Interviewer: A glutamate sits beside a hydrophobic patch on our target, an archaeal DUF1699 family protein, and an 80-residue minibinder is modelled against both.

The target sequence is: MKIIKFTNKEKVIKEIEKGVEDEVVYLSIRPSIDVIVALLENDPNIRIILCPPSLYNLTSTRVKNALKKVGISLEKGSHKVGRPVKYNKRDIEEILKLYNSGIPVSKIANELGIPRRTIYYYLNKVKNNEL

The starting binder is: QEIEEEFLALVLYMLRFFQAEGRGDPELRELYRKKVRAYVAIFKQGRVNADMLEVLREVFARDLEEIARHHHHHQQQQQQ

Here is the predicted structure of the unmutated complex.
Amino acid sequence: MKIIKFTNKEKVIKEIEKGVEDEVVYLSIRPSIDVIVALLENDPNIRIILCPPSLYNLTSTRVKNALKKVGISLEKGSHKVGRPVKYNKRDIEEILKLYNSGIPVSKIANELGIPRRTIYYYLNKVKNNEL
Amino acid sequence: QEIEEEFLALVLYMLRFFQAEGRGDPELRELYRKKVRAYVAIFKQGRVNADMLEVLREVFARDLEEIARHHHHHQQQQQQ
């Protein structure tokens, strides 16, 4: 997953123009047409665009449907999934500590305020030595 | 509403298709990048209508036909 943290559209597009290979890209800004076009131009593997729920809700239905027609999903990401600094070191260690203690993933999610799919994402990354 | 959605979907499909077909040909890739940007500009102006959508369909169909003719010799090279 590529996480683009910039809140300025020009910086977001400039980062995308460096090249992206990820199937999943998280955006911290509204997925405007300009950003979407830049993604399709520079990421041949793009399949899922994630953004915060509030920005997802601001994106028009016509844009969401057009993306779906070309095999790309615009999806809500939790604001905790798109913050790798907050999940990168301390949160990942806490997830592993709780998981290895036998605590169910659903309870870990409630305790830490982290979505279940994010917990599974990091658990799979650790299992595959991708962290 | 539906016309604008179909127009945008076709523009994005063209972009995705030509991004894949232009992997080994930077000039082709840049040509279609410029074409797509022109159609995006029309969409952003809010001036999309049924006539424009039909023109885009005809242009895209022609371009697909031209690429298919050129790529018959390279059917073994479908993975790039």

How do they meet?

Designer: The structures and all binding effects are computed predictions, not measurements. The binder's first helix lays L8, L12 and L15 across the patch, which includes target I36, L40, A66 and V70. Both its first and second helices reach that glutamate, target E41.

Interviewer: Take the binder swaps E5->S and R37->A. What do the old residues touch, and what happens?

Designer: E5, in the first helix, rests against target R62, hydrogen-bonds to N65 and forms a salt bridge with K69. R37, in the second, pairs with target E41. The design is predicted to bind more weakly, so the start remains the incumbent, our best so far. S5 bonds to the backbone of target R62, and binder E2 takes over K69, but A37 has no lasting partner. Losing the E41 bridge may contribute, though neither swap is isolated.

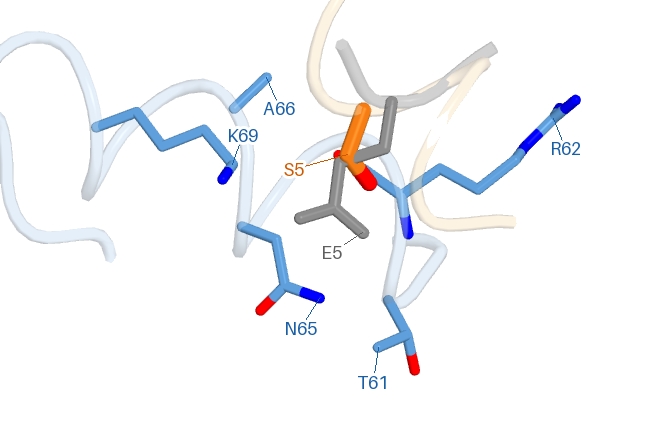
E5->S beside target R62, N65 and K69, with the old side chain gray, the new one orange and target residues blue. Throughout, dashed lines are the polar contacts of just the one model drawn; only those that persist from model to model count as bonds in the text.

Interviewer: What about Y13->G, A20->R and R33->F?

Designer: In the first helix, Y13 lies against target V70 and A20 has no steady contact; in the second, R33 leans on target E41. The modelled interaction gets stronger, and all three swaps carry forward. F33 still covers target E41, while G13 only grazes V70 and R20 brushes P44. Binder L12 gains target L67 and Q19 gains P44, although binder R29 loses its bond to E41. Perhaps the first helix settles better, but no single swap can take the credit.

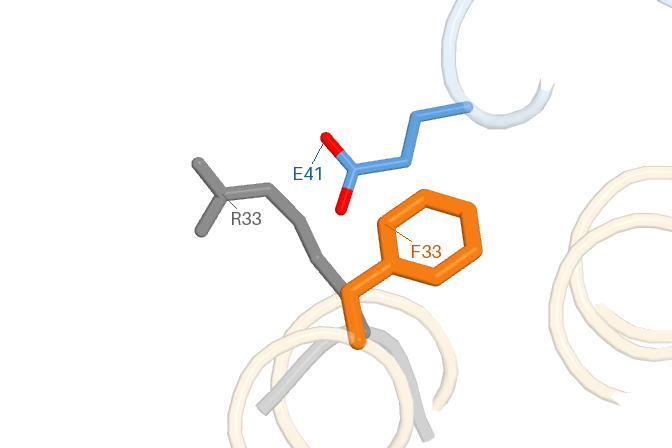
R33->F next to target E41.

Interviewer: And E2->D with L12->F?

Designer: E2, near the binder's N-terminus, has no regular partner. L12 sits among target I36, L40, A66, L67 and V70. This design is predicted to bind more tightly and becomes the incumbent. D2 forms a salt bridge with target R62, and F12 keeps the leucine's neighbours. The larger ring probably fills the patch more fully, and the new charge pair may also help.

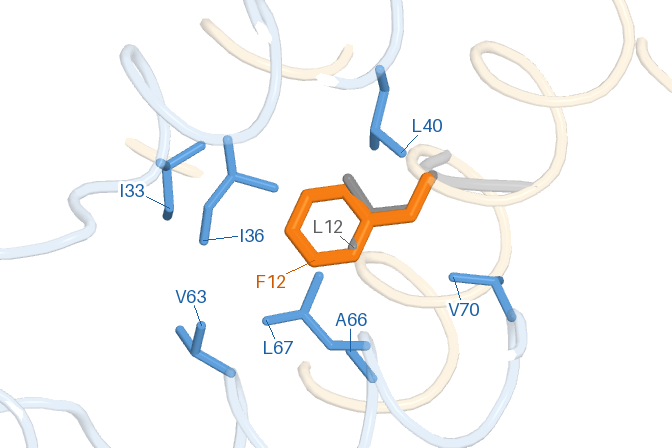
L12->F among target I36, L40, A66, L67 and V70.

Interviewer: How do A9->D, R16->V and Q19->H fare?

Designer: Along the first helix, A9 touches target A66 and K69, R16 hydrogen-bonds to the backbone of target I46 and V70, and Q19 does likewise with target E41. The swaps are predicted to impair binding severely and are dropped. No reliable bound arrangement emerges. Valine's side chain cannot make arginine's hydrogen bonds, which is one plausible cause.

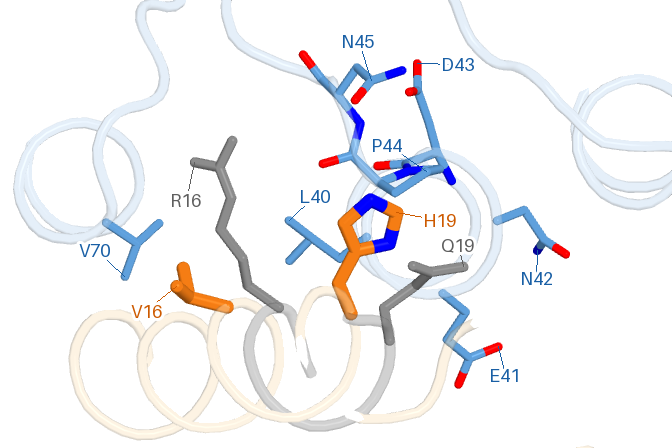
R16->V and Q19->H, overlaid on the incumbent's pose near target E41, P44 and V70.

Interviewer: What comes of F12->L, L15->F and F33->L?

Designer: F12 occupies the hydrophobic patch, L15 contacts target V37, L40 and E41, and F33 covers E41. This is expected to be a much weaker binder, so the incumbent stays. L12 does not reach target L67, F15 keeps the same partners, and L33 loses steady contact. Smaller side chains at 12 and 33 may leave the surface less well covered.

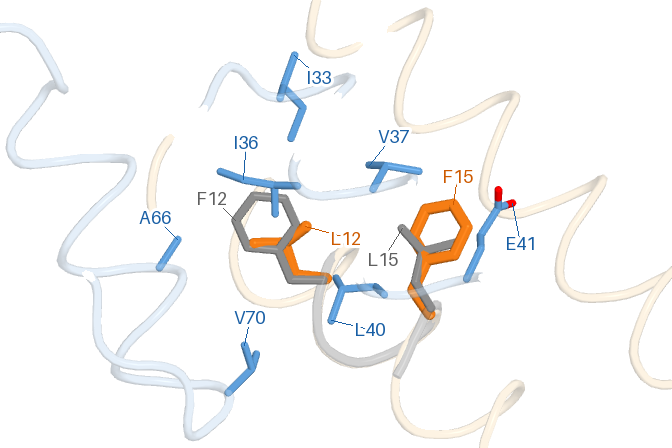
F12->L and L15->F against target I36, V37, L40, E41 and V70.

Interviewer: Consider L8->R with F12->Y.

Designer: L8 nestles against target V63 and A66, a helical turn from F12 in the patch. The modelled interaction gets far weaker, and neither swap is kept. The binder's placement is too uncertain to read contacts from. Burying a charge and a hydroxyl against nonpolar side chains is likely to be costly.

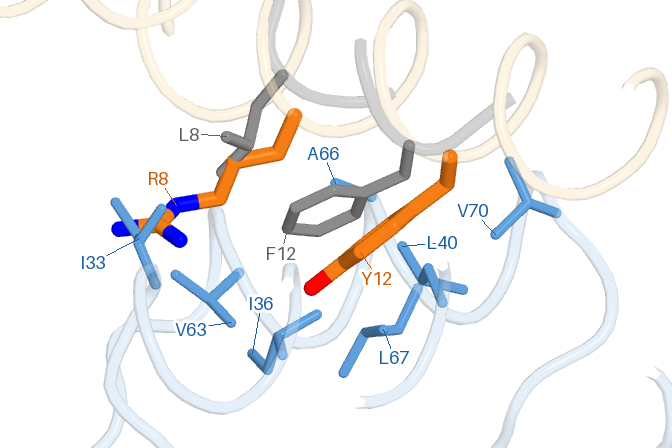
L8->R and F12->Y, overlaid on the incumbent's pose near target I36, L40, V63 and A66.

Interviewer: What happens with E5->K and A9->W?

Designer: E5 engages target R62, N65 and K69, while A9 sits against A66 and K69. The pair is predicted to be strongly deleterious and is discarded. K5 retains only target R62. W9 keeps alanine's partners, but binder L8 loses target A66, and binder L15 and Q19 no longer pack against target E41. The bulky ring may shift the helix, and lysine probably suits these positive neighbours poorly.

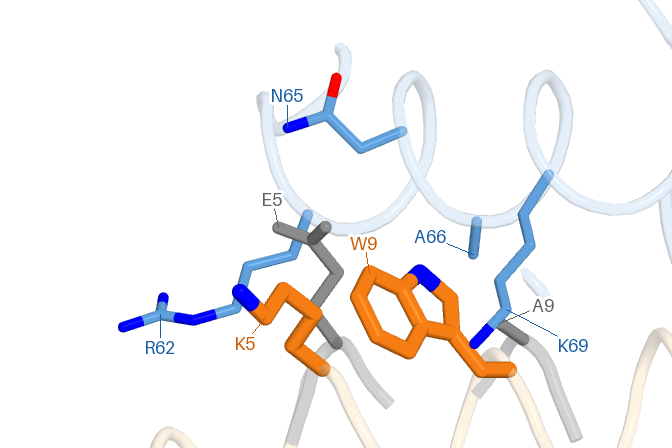
E5->K and A9->W beside target R62, N65, A66 and K69.

Interviewer: And L15->E, F33->Y and R37->Y?

Designer: All three old residues meet target E41, R37 through a salt bridge, and L15 also touches target V37 and L40. The design is predicted to bind much more weakly, leaving the incumbent in place. E15 loses target V37 and brings its negative charge close to E41. Y33 stays in contact, but Y37 does not. Repulsion and lost packing may outweigh a new bridge from binder R29 to target E41.

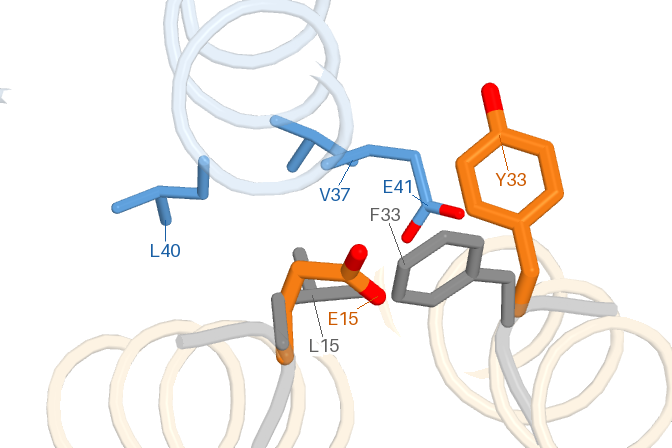
L15->E and F33->Y near target V37, L40 and E41.

Interviewer: How about L8->V, F12->Y and R23->M?

Designer: L8 touches target V63 and A66, F12 sits in the patch, and R23, in a binder loop, skims target P44. A far weaker binder is expected, so the swaps are set aside. The prediction gives no dependable placement. A shorter side chain at 8 and a polar ring tip at 12 could both spoil the hydrophobic fit.

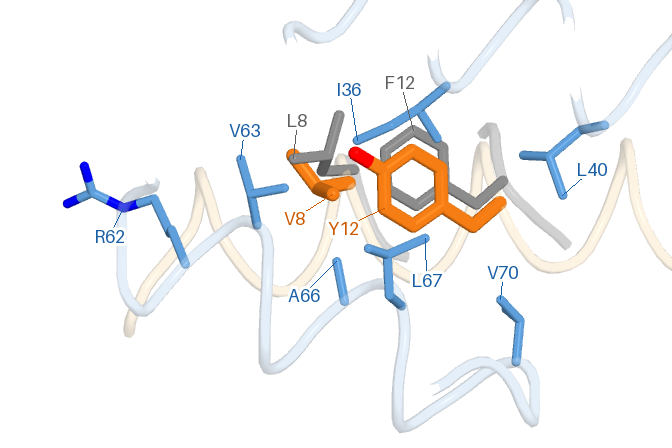
L8->V and F12->Y, overlaid on the incumbent's pose near target L40, V63, A66 and L67.

Interviewer: What do E5->K and E6->R do?

Designer: E5 pairs with target K69 and contacts R62 and N65, while E6 only brushes K69. These swaps are predicted to impair binding greatly, and the incumbent stands. Where the binder would sit is unclear. Reversing both charges probably creates repulsion from target R62 and K69.

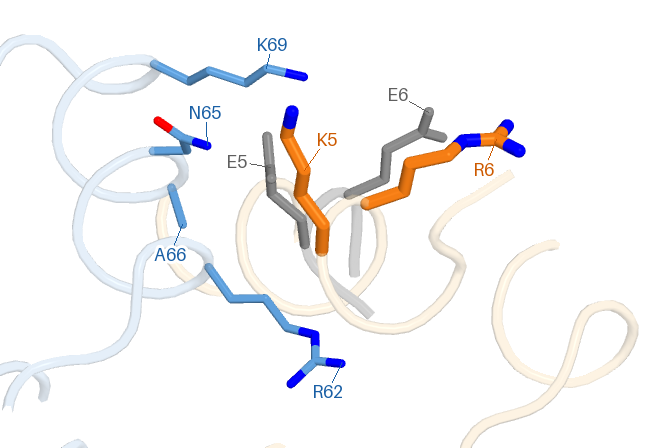
E5->K and E6->R beside target R62, N65 and K69.

Interviewer: Suppose the swaps are L8->R, R16->Q and Q19->E.

Designer: L8 lies on target V63 and A66, and R16 and Q19 bond to the target's backbone. The modelled interaction becomes much weaker, so nothing carries forward. Without a trustworthy complex, I can only infer causes: arginine brings charge to the patch, glutamine has less reach at 16, and glutamate at 19 cannot normally donate a side-chain hydrogen bond.

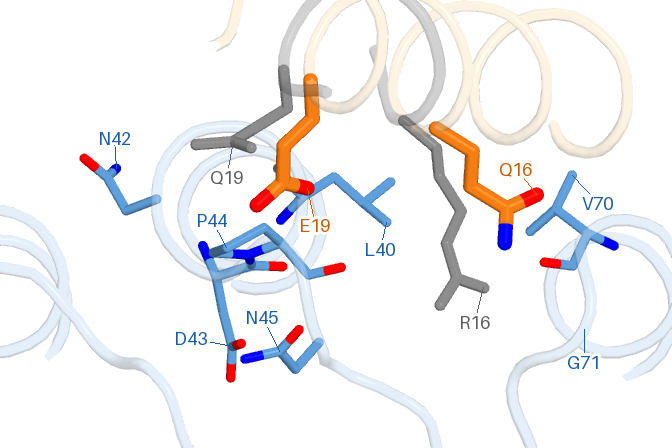
R16->Q and Q19->E, overlaid on the incumbent's pose near target L40, P44 and V70.

Interviewer: What about E4->P and E5->G?

Designer: E4 forms a salt bridge with target R62, and E5 contacts R62, N65 and K69. The pair is predicted to be roughly neutral, and the incumbent is retained. P4 still rests on target R62, G5 just grazes R62 and A66, and binder R16 adds packing against target I46. The contacts do not explain why losing these bridges costs so little, though proline is often tolerated where a helix begins.

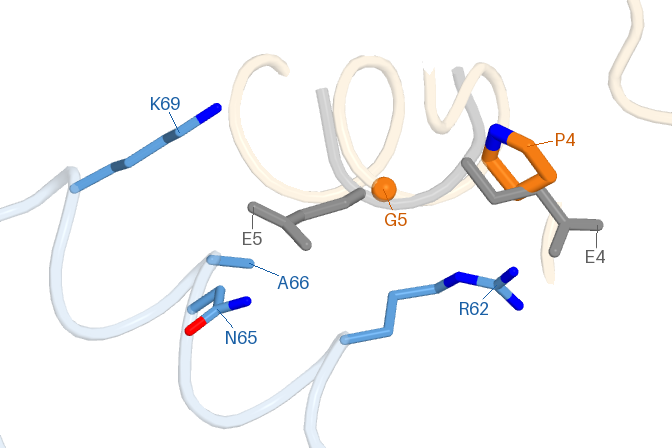
E4->P and E5->G near target R62, N65, A66 and K69.

Interviewer: And F12->Y, Q19->Y and F43->V?

Designer: F12 fills the patch, Q19 bonds to the backbone of target E41, and F43, in the second helix, touches target I33. This design is predicted to bind far more weakly and is not kept. Y12 and V43 retain their predecessors' partners. Y19 lies against target E41, N42 and P44 without the backbone bond, and binder L8 loses target A66. The missing bond or a buried hydroxyl at 12 could be responsible.

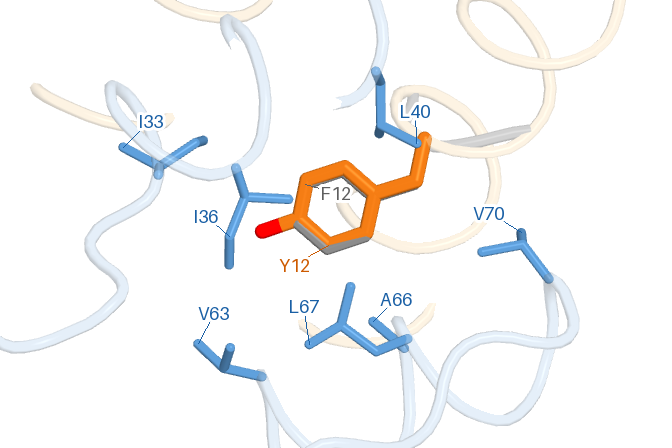
F12->Y among target I36, L40, A66, L67 and V70.

Interviewer: How does a design with F12->V, L15->M and F33->H do?

Designer: F12 and L15 cover the patch, sharing target L40, and F33 rests on target E41. It is expected to be a much weaker binder, and the incumbent holds. No convincing bound structure appears. Valine may be too small to replace the ring at 12, though the other swaps could contribute.

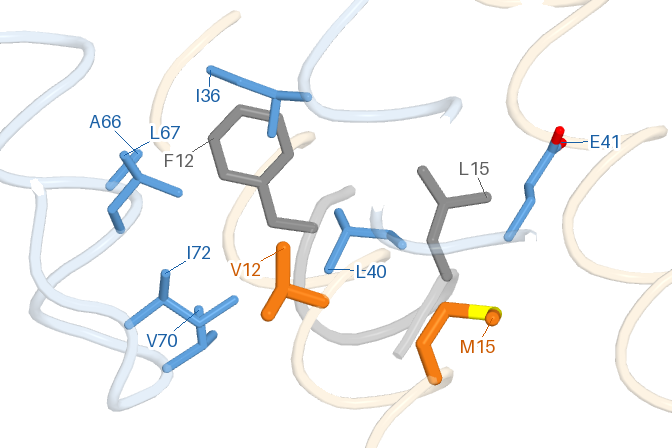
F12->V and L15->M near target I36, L40, E41 and V70.

Interviewer: What follows from D2->W, E5->N and R20->T?

Designer: D2 pairs with target R62 and E5 with K69, while in the incumbent R20 hydrogen-bonds to the backbone of target P44. The combination is predicted to be deleterious and is dropped. W2 and T20 find no stable partners, N5 hardly reaches target R62, and binder R16 comes near the similarly charged target R47. Losing polar contacts at both ends of the helix may add up.

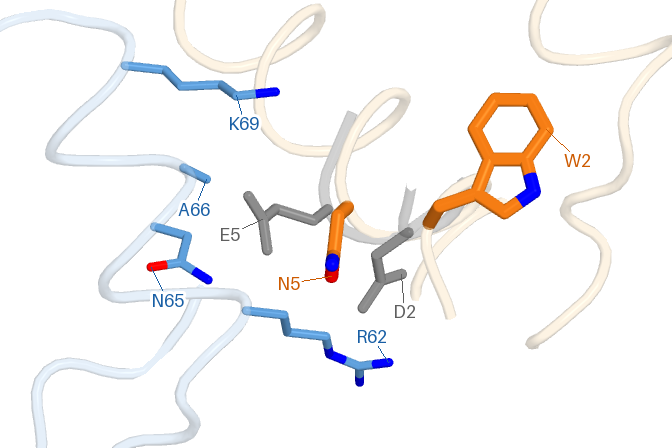
D2->W and E5->N beside target R62, N65 and K69.

Interviewer: Take E5->Q, Q19->I and F33->Q.

Designer: E5 bonds to target N65 and K69, Q19 to the backbone of target E41, and F33 lies over E41. The modelled interaction weakens sharply, so the incumbent remains. Q5 keeps target R62 and N65 but loses the bridge. I19 and Q33 still touch target E41, whose backbone now bonds to binder R29 instead. Since E5 can be lost with little effect in another design, I suspect positions 19 and 33.

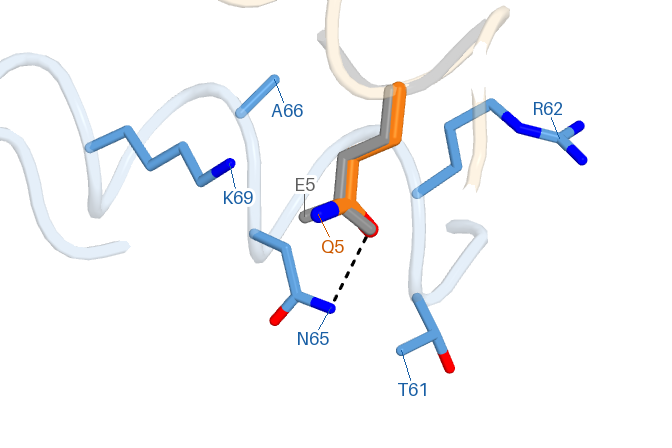
E5->Q beside target R62, N65 and K69.

Interviewer: And E6->I, G13->D and R37->I?

Designer: E6 lightly touches target K69, G13 grazes V70, and R37 pairs with target E41. These swaps are predicted to impair binding heavily and are rejected. The binder has no well-defined position. Removing the E41 bridge and placing a charge beside target V70 are both plausible causes.

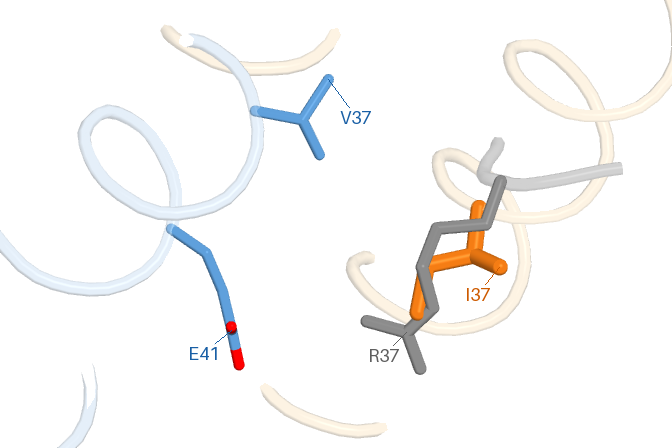
R37->I near target V37 and E41.

Interviewer: Which design comes out best overall?

Designer: The incumbent carrying E2->D, L12->F, Y13->G, A20->R and R33->F, which is predicted to bind much more tightly than the start, with a confidently modelled interface.

Its sequence is: QDIEEEFLALVFGMLRFFQREGRGDPELRELYFKKVRAYVAIFKQGRVNADMLEVLREVFARDLEEIARHHHHHQQQQQQ

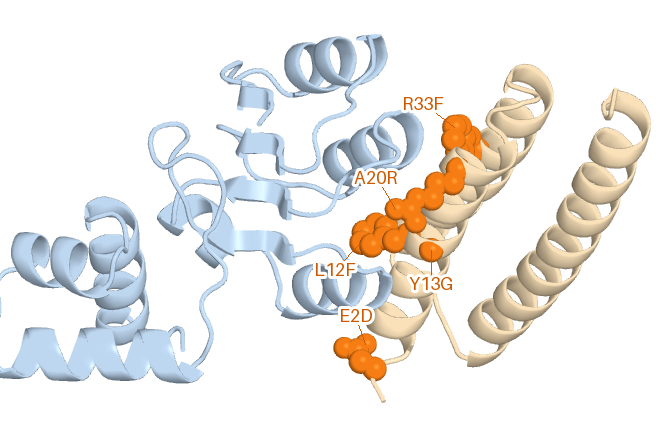
The whole final complex, with the target pale blue, the binder pale orange and side chains that differ from the start as orange spheres.

Interviewer: So what does this target want from a binder?

Designer: The predictions favor a nonpolar centre, with binder F12 flanked by L8 and L15, and small residues at 9 and 13. Beside it, they favor hydrogen-bond donors that reach the target's backbone: binder R16, Q19 and R20. Target E41 appears best served by binder F33 against it and R37 pairing with its charge. An acidic binder N-terminus suits target R62 and K69, although binder E4 and E5 are not indispensable.

The predictions argue against charges at binder positions 8 and 15, tyrosine or smaller side chains at 12, positive residues at 5 and 6, and giving up the backbone bonds. Every design changes several residues together, so each single-position preference remains an inference.